Interviewer: The target is 3-methylmercaptopropionyl-CoA ligase from Alphaproteobacteria: MYTLVITGGFNVYPKEIEDEIDAIPGVFESAVIGLPHKDFGEGVTAVVVRSKEAGVDEKTILAALDGRLAKFKLPKRVVFVDELPRNTMGKVQKNVLREHFADLYIPSARAS

The starting minibinder is: SDPDEISEDQLDFLKALYEEFGKDPEFARAFLRALENGDEGAMEILRKFFTENQYNFTIKLIRKYLKYKKKKKLKQ

In silico complex, binder last:
């Protein structure tokens, strides 16, 4: 509840999406965060840890979620990490993930 | 990219709104009229279905869509 994502003015609850992602074969665990997005305020983003030796990709995860969640709740991007950052109490540090991926929806300026 | 140009994600969001809320006949009629011709009465009816922030975002998107339609029609 405290990590609510607001996209296009709609409340999106990370746990609802995390529960669906975590049920997909090949996913070990996930964390859903909101990242800055020019058009939507926040872009719904899934950070996924794959099970050992699993080959699941972004396309497969997004396809598995389609039809299980309202389309406006779906992650715009799925990114993969080897592990989720945790504090000494074992709680996932979503602020660390938000900082790490802060520019995901901001195009890089590479004109020079 | 272009702030005045509607993106594919924004078009998909409009479609997703209709899929979520269009089971209500009043919403469906108002939403489709707003998208067809920008009917201000239809846009005002949509206010019933949204919070203030949701409404403002949705109306901005509908207006972007209408500009996109006019631009596409002028090319014909």
């Amino acid at each position: 509840m405290y990590t609510l994502v607001i996209t296009g003015g709609f409340n999106v609850y990370p746990k609802e999406i995390e529960d669906e992602i975590d049920a997909i074969p090949g996913v070990f665990e996930s964390a859903v965060i909101g990242l800055p997005h020019k058009d939507f305020g926040e872009g719904v983003t899934a950070v996924v840890v794959r099970s050992k030796e699993a080959g699941v990709d972004e396309k497969t995860i997004l396809a598995a979620l389609d039809g299980r969640l309202a389309k406006f709740k779906l992650p715009k991007r799925v990114v993969f990490v080897d592990e989720l950052p945790r504090n000494t109490m074992g709680k996932v540090q979503k602020n660390v993930l938000r900082e790490h991926f802060a520019d995901l929806y901001i195009p890089s300026a590479r004109a020079s | 990219s272009d702030p005045d140009e509607i993106s594919e994600d924004q078009l998909d969001f409009l479609k997703a709104l209709y899929e979520e809320f269009g089971k209500d006949p009043e919403f469906a009629r108002a939403f489709l009229r707003a998208l067809e011709n920008g009917d201000e009465g239809a846009m005002e009816i949509l206010r019933k279905f949204f919070t203030e922030n949701q409404y403002n975002f949705t109306i901005k998107l509908i207006r972007k869509y209408l500009k996109y339609k006019k631009k596409k029609k002028l090319k014909q």

Every structure and outcome here is computed rather than measured.

What do the binder changes p.Ala16Gly and p.Asn53Gln do?

Designer: They sit in helices 1 and 4, where the old contacts are unknown because the starting binder cannot be placed reliably. Computed binding goes up sharply, making this variant the incumbent. Gly16 grazes target Ala70, Lys71 and Phe72, while Gln53 rests on target Gly9. Glycine may allow a closer approach and glutamine a longer reach, but neither can be credited alone.

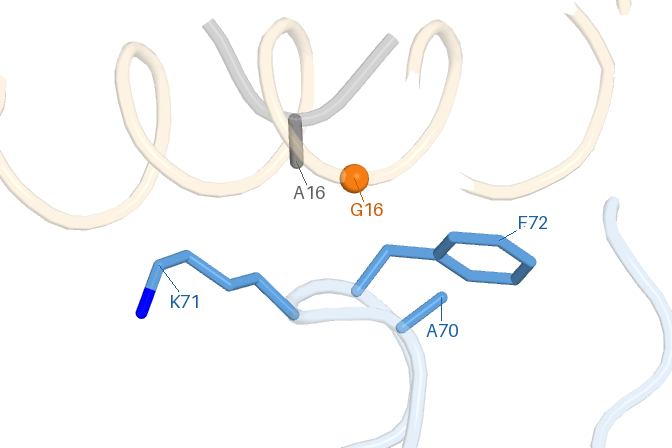
The change p.Ala16Gly beside target Ala70, Lys71 and Phe72, with the old side chain gray, the new orange and target residues blue. In every panel, a dashed line is a polar contact in that particular model; a bond that most other predictions lack is treated as absent in the text.

Interviewer: What about p.Glu20Tyr and p.Phe21Tyr, in helix 1?

Designer: Glu20 lies against target Phe72 and forms a salt bridge with target Lys73; Phe21 touches target Phe10. The variant is inferior by the score, so the incumbent stays. Tyr20 meets target Ala70, Phe72 and Lys73, and Tyr21 still meets target Phe10. Losing the salt bridge may be the cost, along with the lost contacts from binder Asp12 and Glu19 to target Lys71.

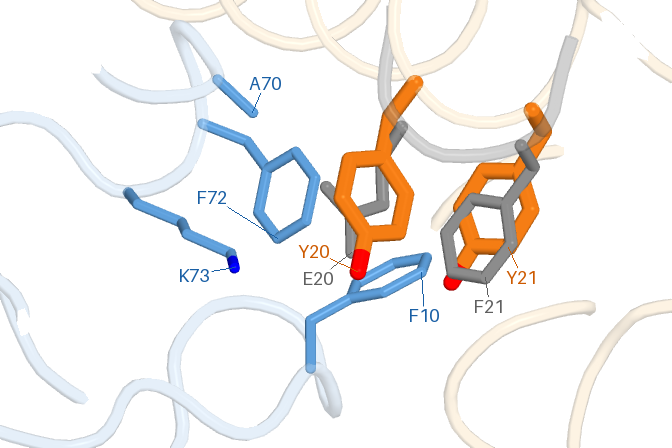
The changes p.Glu20Tyr and p.Phe21Tyr with target Phe10, Ala70, Phe72 and Lys73.

Interviewer: And p.Glu20Leu with p.Phe57Trp?

Designer: Glu20 holds that salt bridge, and Phe57, in helix 4, covers target Gly8 and Phe40. The modelled interface deteriorates severely, and both changes are dropped. The binder has no reliable placement, perhaps because leucine cannot pair with a charge or tryptophan is too bulky.

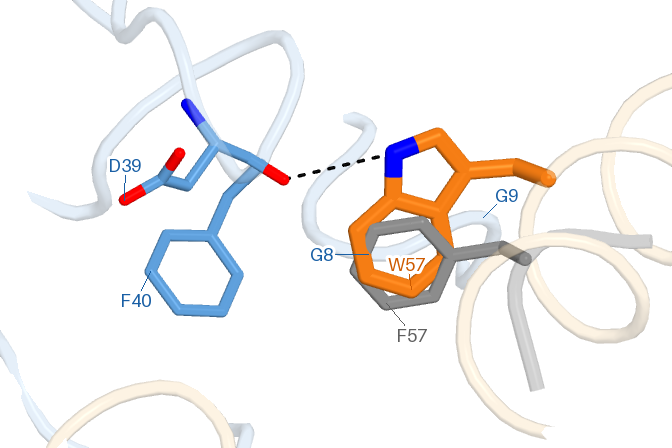
The change p.Phe57Trp with target Gly8, Gly9, Asp39 and Phe40.

Interviewer: How do p.Lys15Val and p.Phe21Tyr fare?

Designer: Lys15, in helix 1, lies against target Lys71, and Phe21 against target Phe10. The pair is predicted to boost binding and joins the incumbent. Both new residues keep those partners. Valine plausibly relieves repulsion between two positive charges, though the tyrosine may contribute.

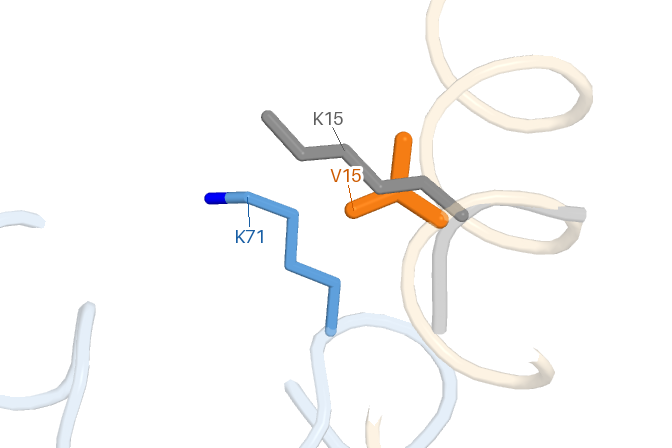
The change p.Lys15Val with target Lys71.

Interviewer: What follows from p.Glu19Gln and p.Phe57Tyr?

Designer: Glu19, in helix 1, touches target Ala70 and hydrogen-bonds to the backbone of target Lys71; Phe57 covers target Gly8 and Phe40. Computed binding goes down, so neither is kept. Those contacts survive, and Tyr57 adds a hydrogen bond to the backbone of target Asp39. Binder Phe13 gains target Gly8, while binder Asp9 loses target Lys76. The contacts do not clearly explain the decline.

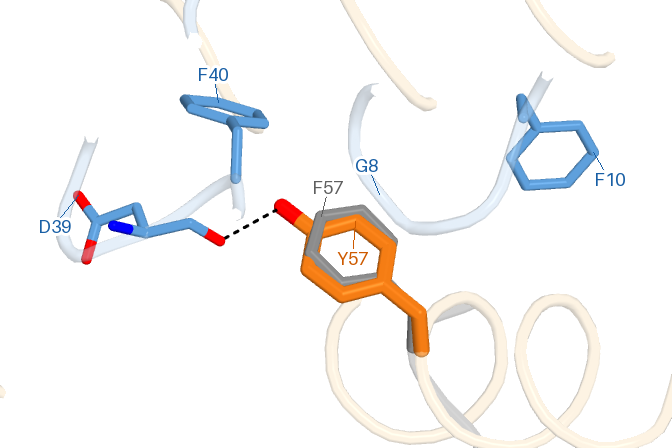
The change p.Phe57Tyr with target Gly8, Phe10, Asp39 and Phe40.

Interviewer: And p.Glu19Tyr with p.Glu20Lys?

Designer: These glutamates engage the target from Ala70 to Lys73. The variant is far inferior by the score and is set aside. Tyr19 finds no lasting partner, Lys20 retains only target Phe72, and binder Leu17 loses that ring. Removing both polar links, and putting a positive charge near target Lys73, probably hurts.

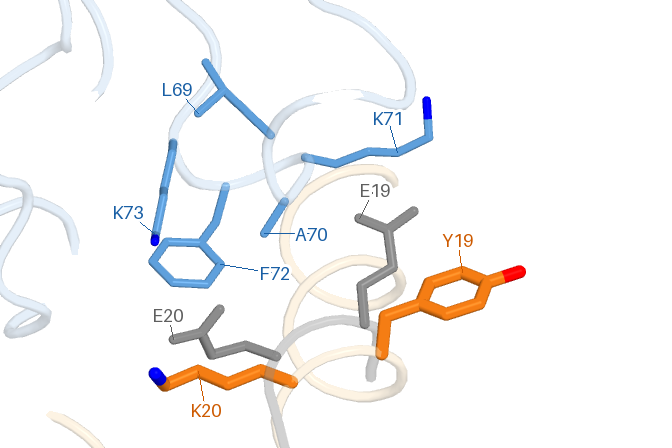
The changes p.Glu19Tyr and p.Glu20Lys with target Leu69 through Lys73.

Interviewer: What about p.Leu17Ile and p.Gln54Arg?

Designer: Leu17, in helix 1, spans target Phe10 and Phe72. Gln54, in helix 4, touches target Gly9 and Phe10 and hydrogen-bonds to that glycine's backbone. Computed binding goes down steeply, and the incumbent stands. Arg54 preserves its contacts, but Ile17 loses target Phe72. Isoleucine's branching near the backbone may fit poorly, though arginine's charge could also matter.

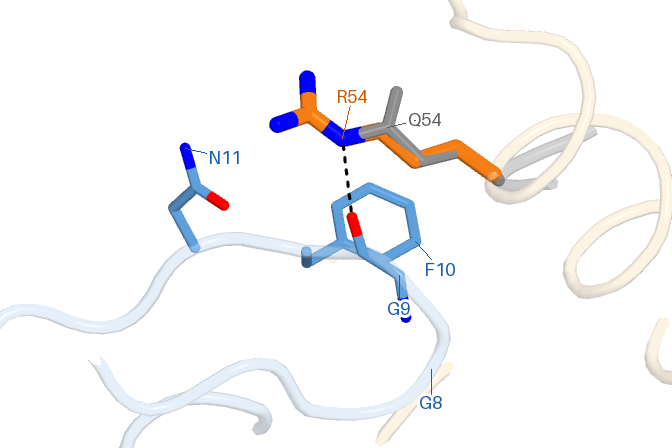
The change p.Gln54Arg with target Gly8, Gly9, Phe10 and Asn11.

Interviewer: And p.Asp12Ile with p.Leu17Thr?

Designer: Asp12, in helix 1, touches target Lys71, and Leu17 spans those two rings. The modelled interface deteriorates greatly, so both are discarded. Ile12 keeps its partner, but Thr17 disengages, probably being too short and polar. Binder Glu20 loses its salt bridge, and binder Glu19 trades its earlier contacts for packing and a salt bridge with target Lys71.

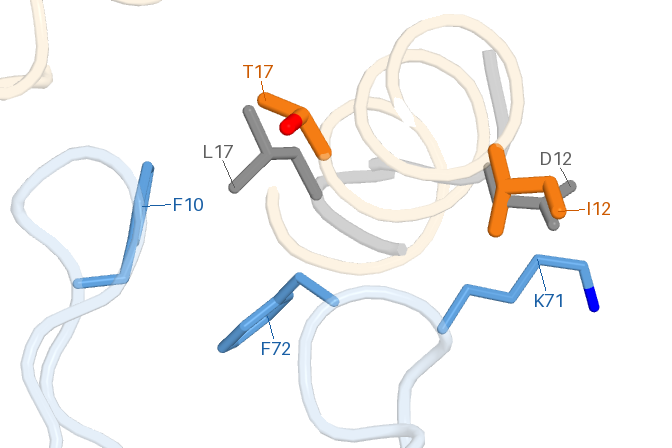
The changes p.Asp12Ile and p.Leu17Thr with target Phe10, Lys71 and Phe72.

Interviewer: What do p.Gln10Met and p.Thr51Asn do?

Designer: Gln10, in helix 1, touches target Phe40; Thr51, in a loop, has no consistent partner. The modelled interface improves, and this variant becomes the incumbent. Met10 lies against target Asp39, and Asn51 brushes target Gly9. These small shifts offer no clear explanation.

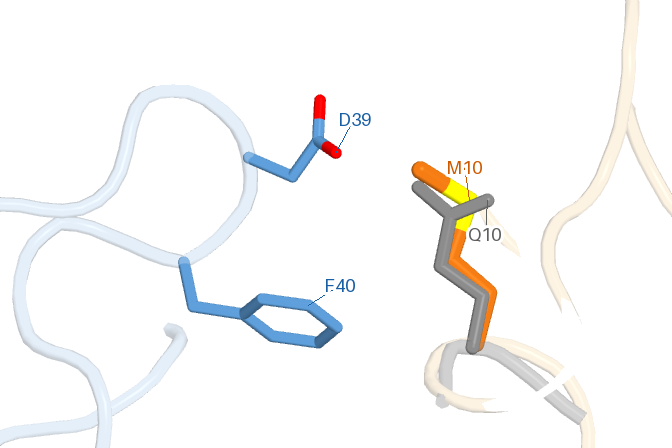
The change p.Gln10Met with target Asp39 and Phe40.

Interviewer: And p.Glu8Asp with p.Ala42Gly?

Designer: These positions, in helices 1 and 3, make no lasting target contact. Computed binding is essentially unchanged, and the incumbent stays. The replacements also remain unengaged, which probably explains it.

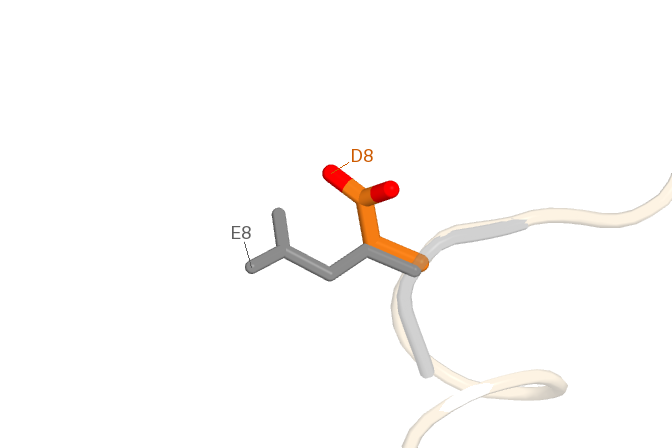
The change p.Glu8Asp, with no target residue near enough to draw.

Interviewer: How about p.Leu17Arg and p.Tyr21Glu?

Designer: Both old residues touch target Phe10, and Leu17 also reaches target Phe72. The pair is predicted to diminish binding greatly and is dropped. No dependable bound arrangement emerges, presumably because charged groups suit this aromatic patch poorly.

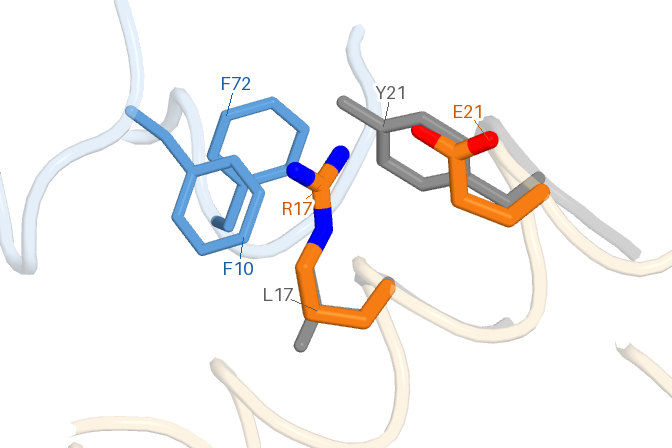
The changes p.Leu17Arg and p.Tyr21Glu with target Phe10 and Phe72.

Interviewer: And p.Phe13Ala with p.Glu19Tyr?

Designer: Phe13, in helix 1, nestles among target Thr7, Phe10, Phe40 and Phe72; Glu19 holds target Ala70 and Lys71. The variant is far inferior by the score, so neither is kept. Ala13 retains only target Phe40, and Tyr19 disengages. Binder Leu17 loses target Phe72, and binder Glu20 its salt bridge. These losses apparently outweigh new contacts from binder Phe57 to target Phe10 and binder Lys60 to the backbone of target Asp39.

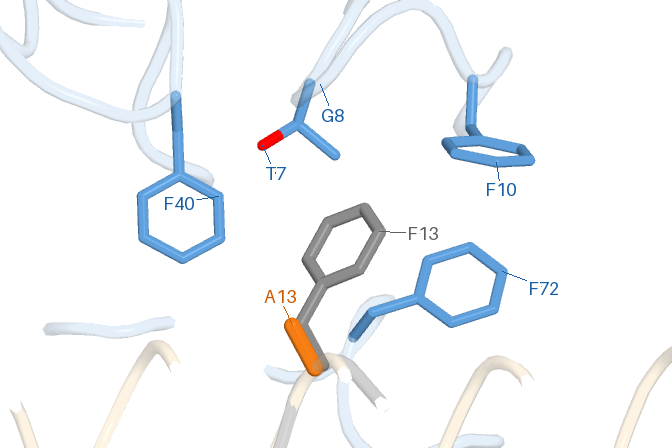
The change p.Phe13Ala with target Thr7, Gly8, Phe10, Phe40 and Phe72.

Interviewer: What about p.Tyr21Met and p.Phe57Val?

Designer: Tyr21 touches target Phe10, and Phe57 target Gly8 and Phe40. Computed binding goes down sharply, leaving the incumbent in place. Met21 has no stable partner, and Val57 reaches only target Gly8. Other contacts rearrange, including a new salt bridge between binder Lys60 and target Asp39, but the lost aromatic packing likely dominates.

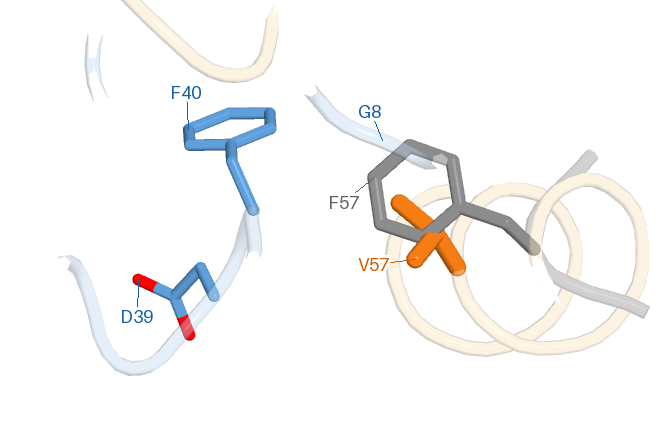
The change p.Phe57Val with target Gly8, Asp39 and Phe40.

Interviewer: And p.Phe13Ile with p.Phe57Lys?

Designer: Both rings meet target Phe40, with Phe13 extending across the aromatic patch. The modelled interface deteriorates severely, and both changes are discarded. The binder's position becomes uncertain, plausibly because a branched chain and a charged one cannot replace two flat, nonpolar surfaces.

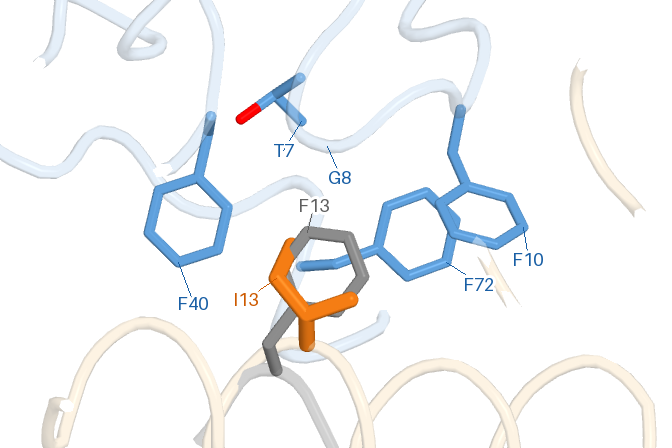
The change p.Phe13Ile with target Thr7, Gly8, Phe10, Phe40 and Phe72.

Interviewer: How do p.Glu5Asp and p.Leu11Ile fare?

Designer: Neither Glu5, in a loop, nor Leu11, in helix 1, consistently meets the target. The variant is about level by the score and is not adopted. Both conservative replacements stay out of the interface, so they probably have little to alter.

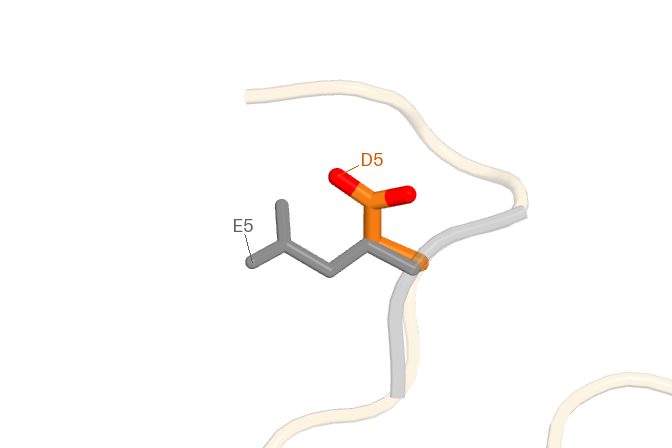
The change p.Glu5Asp, with no target residue near enough to draw.

Interviewer: And p.Leu11Ile with p.Met43Lys?

Designer: Like Leu11, Met43 in helix 3 lacks a regular target partner. Computed binding holds about steady, and the incumbent remains. Neither replacement engages the target, which may be why the added charge is tolerated.

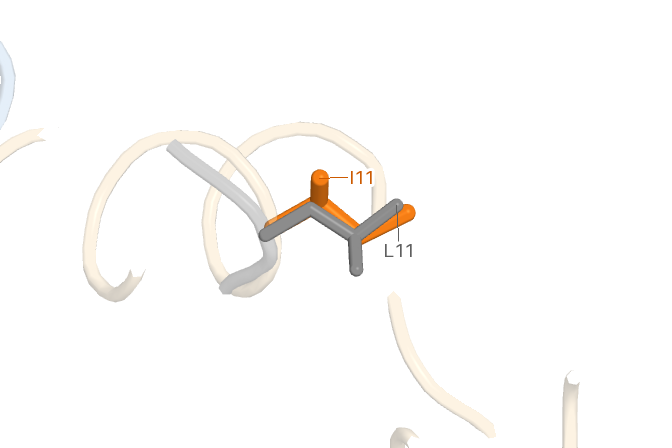
The change p.Leu11Ile, with no target residue near enough to draw.

Interviewer: What about p.Phe13Asn and p.Asn51Leu?

Designer: Phe13 contacts target Thr7 and the aromatic patch, while Asn51 skims target Gly9. The pair is predicted to diminish binding greatly and is rejected. Asn13 keeps target Phe40 and Phe72 but loses target Thr7 and Phe10. Leu51 disengages, and binder Glu19 loses target Ala70. A small polar amide probably fills the ring's space poorly.

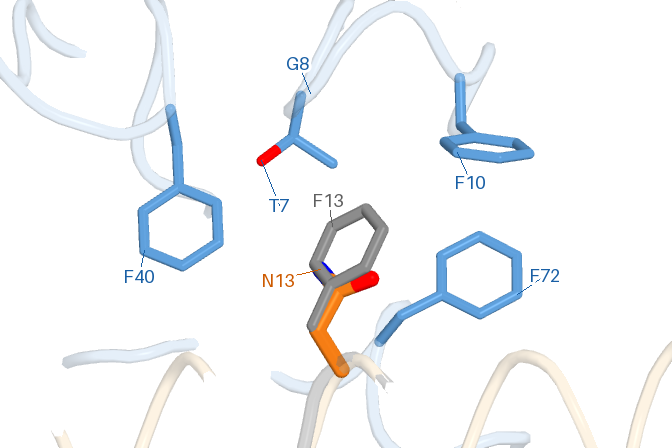
The change p.Phe13Asn with target Thr7, Gly8, Phe10, Phe40 and Phe72.

Interviewer: Which design is best overall?

Designer: The incumbent carrying p.Gln10Met, p.Lys15Val, p.Ala16Gly, p.Phe21Tyr, p.Thr51Asn and p.Asn53Gln. It is far superior to the start by the score, with a confidently modelled interface. Its sequence is: SDPDEISEDMLDFLVGLYEEYGKDPEFARAFLRALENGDEGAMEILRKFFNEQQYNFTIKLIRKYLKYKKKKKLKQ

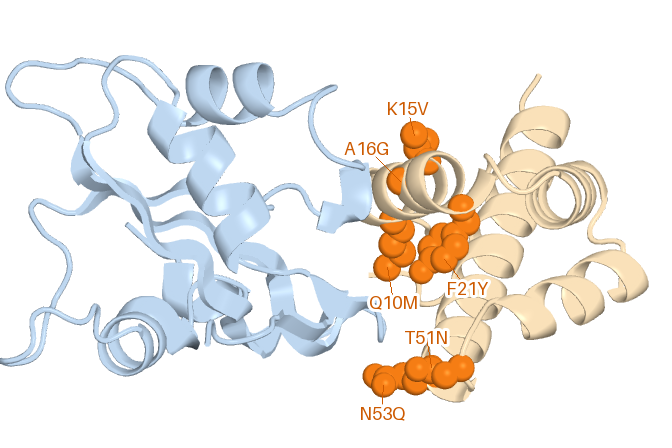
The final complex, with the target pale blue, the binder pale orange and side chains differing from the start as orange spheres.

Interviewer: What does this target want from a binder?

Designer: The predictions favor nonpolar cover for target Phe10, Phe40 and Phe72, supplied by binder Phe13, Leu17 and Phe57 and an aromatic ring at position 21, with support from binder Phe50. Along target Ala70 to Lys73, they favor an uncharged residue at binder position 15, a tiny one at 16, and glutamates at 19 and 20 for a backbone hydrogen bond and a salt bridge. Binder Gln53 and Gln54 suit the backbone around target Gly9.

They disfavor shrinking the central nonpolar residues, making them polar or charged, or giving up the salt bridge to target Lys73. Because the changes come in pairs, each single-position preference remains an inference.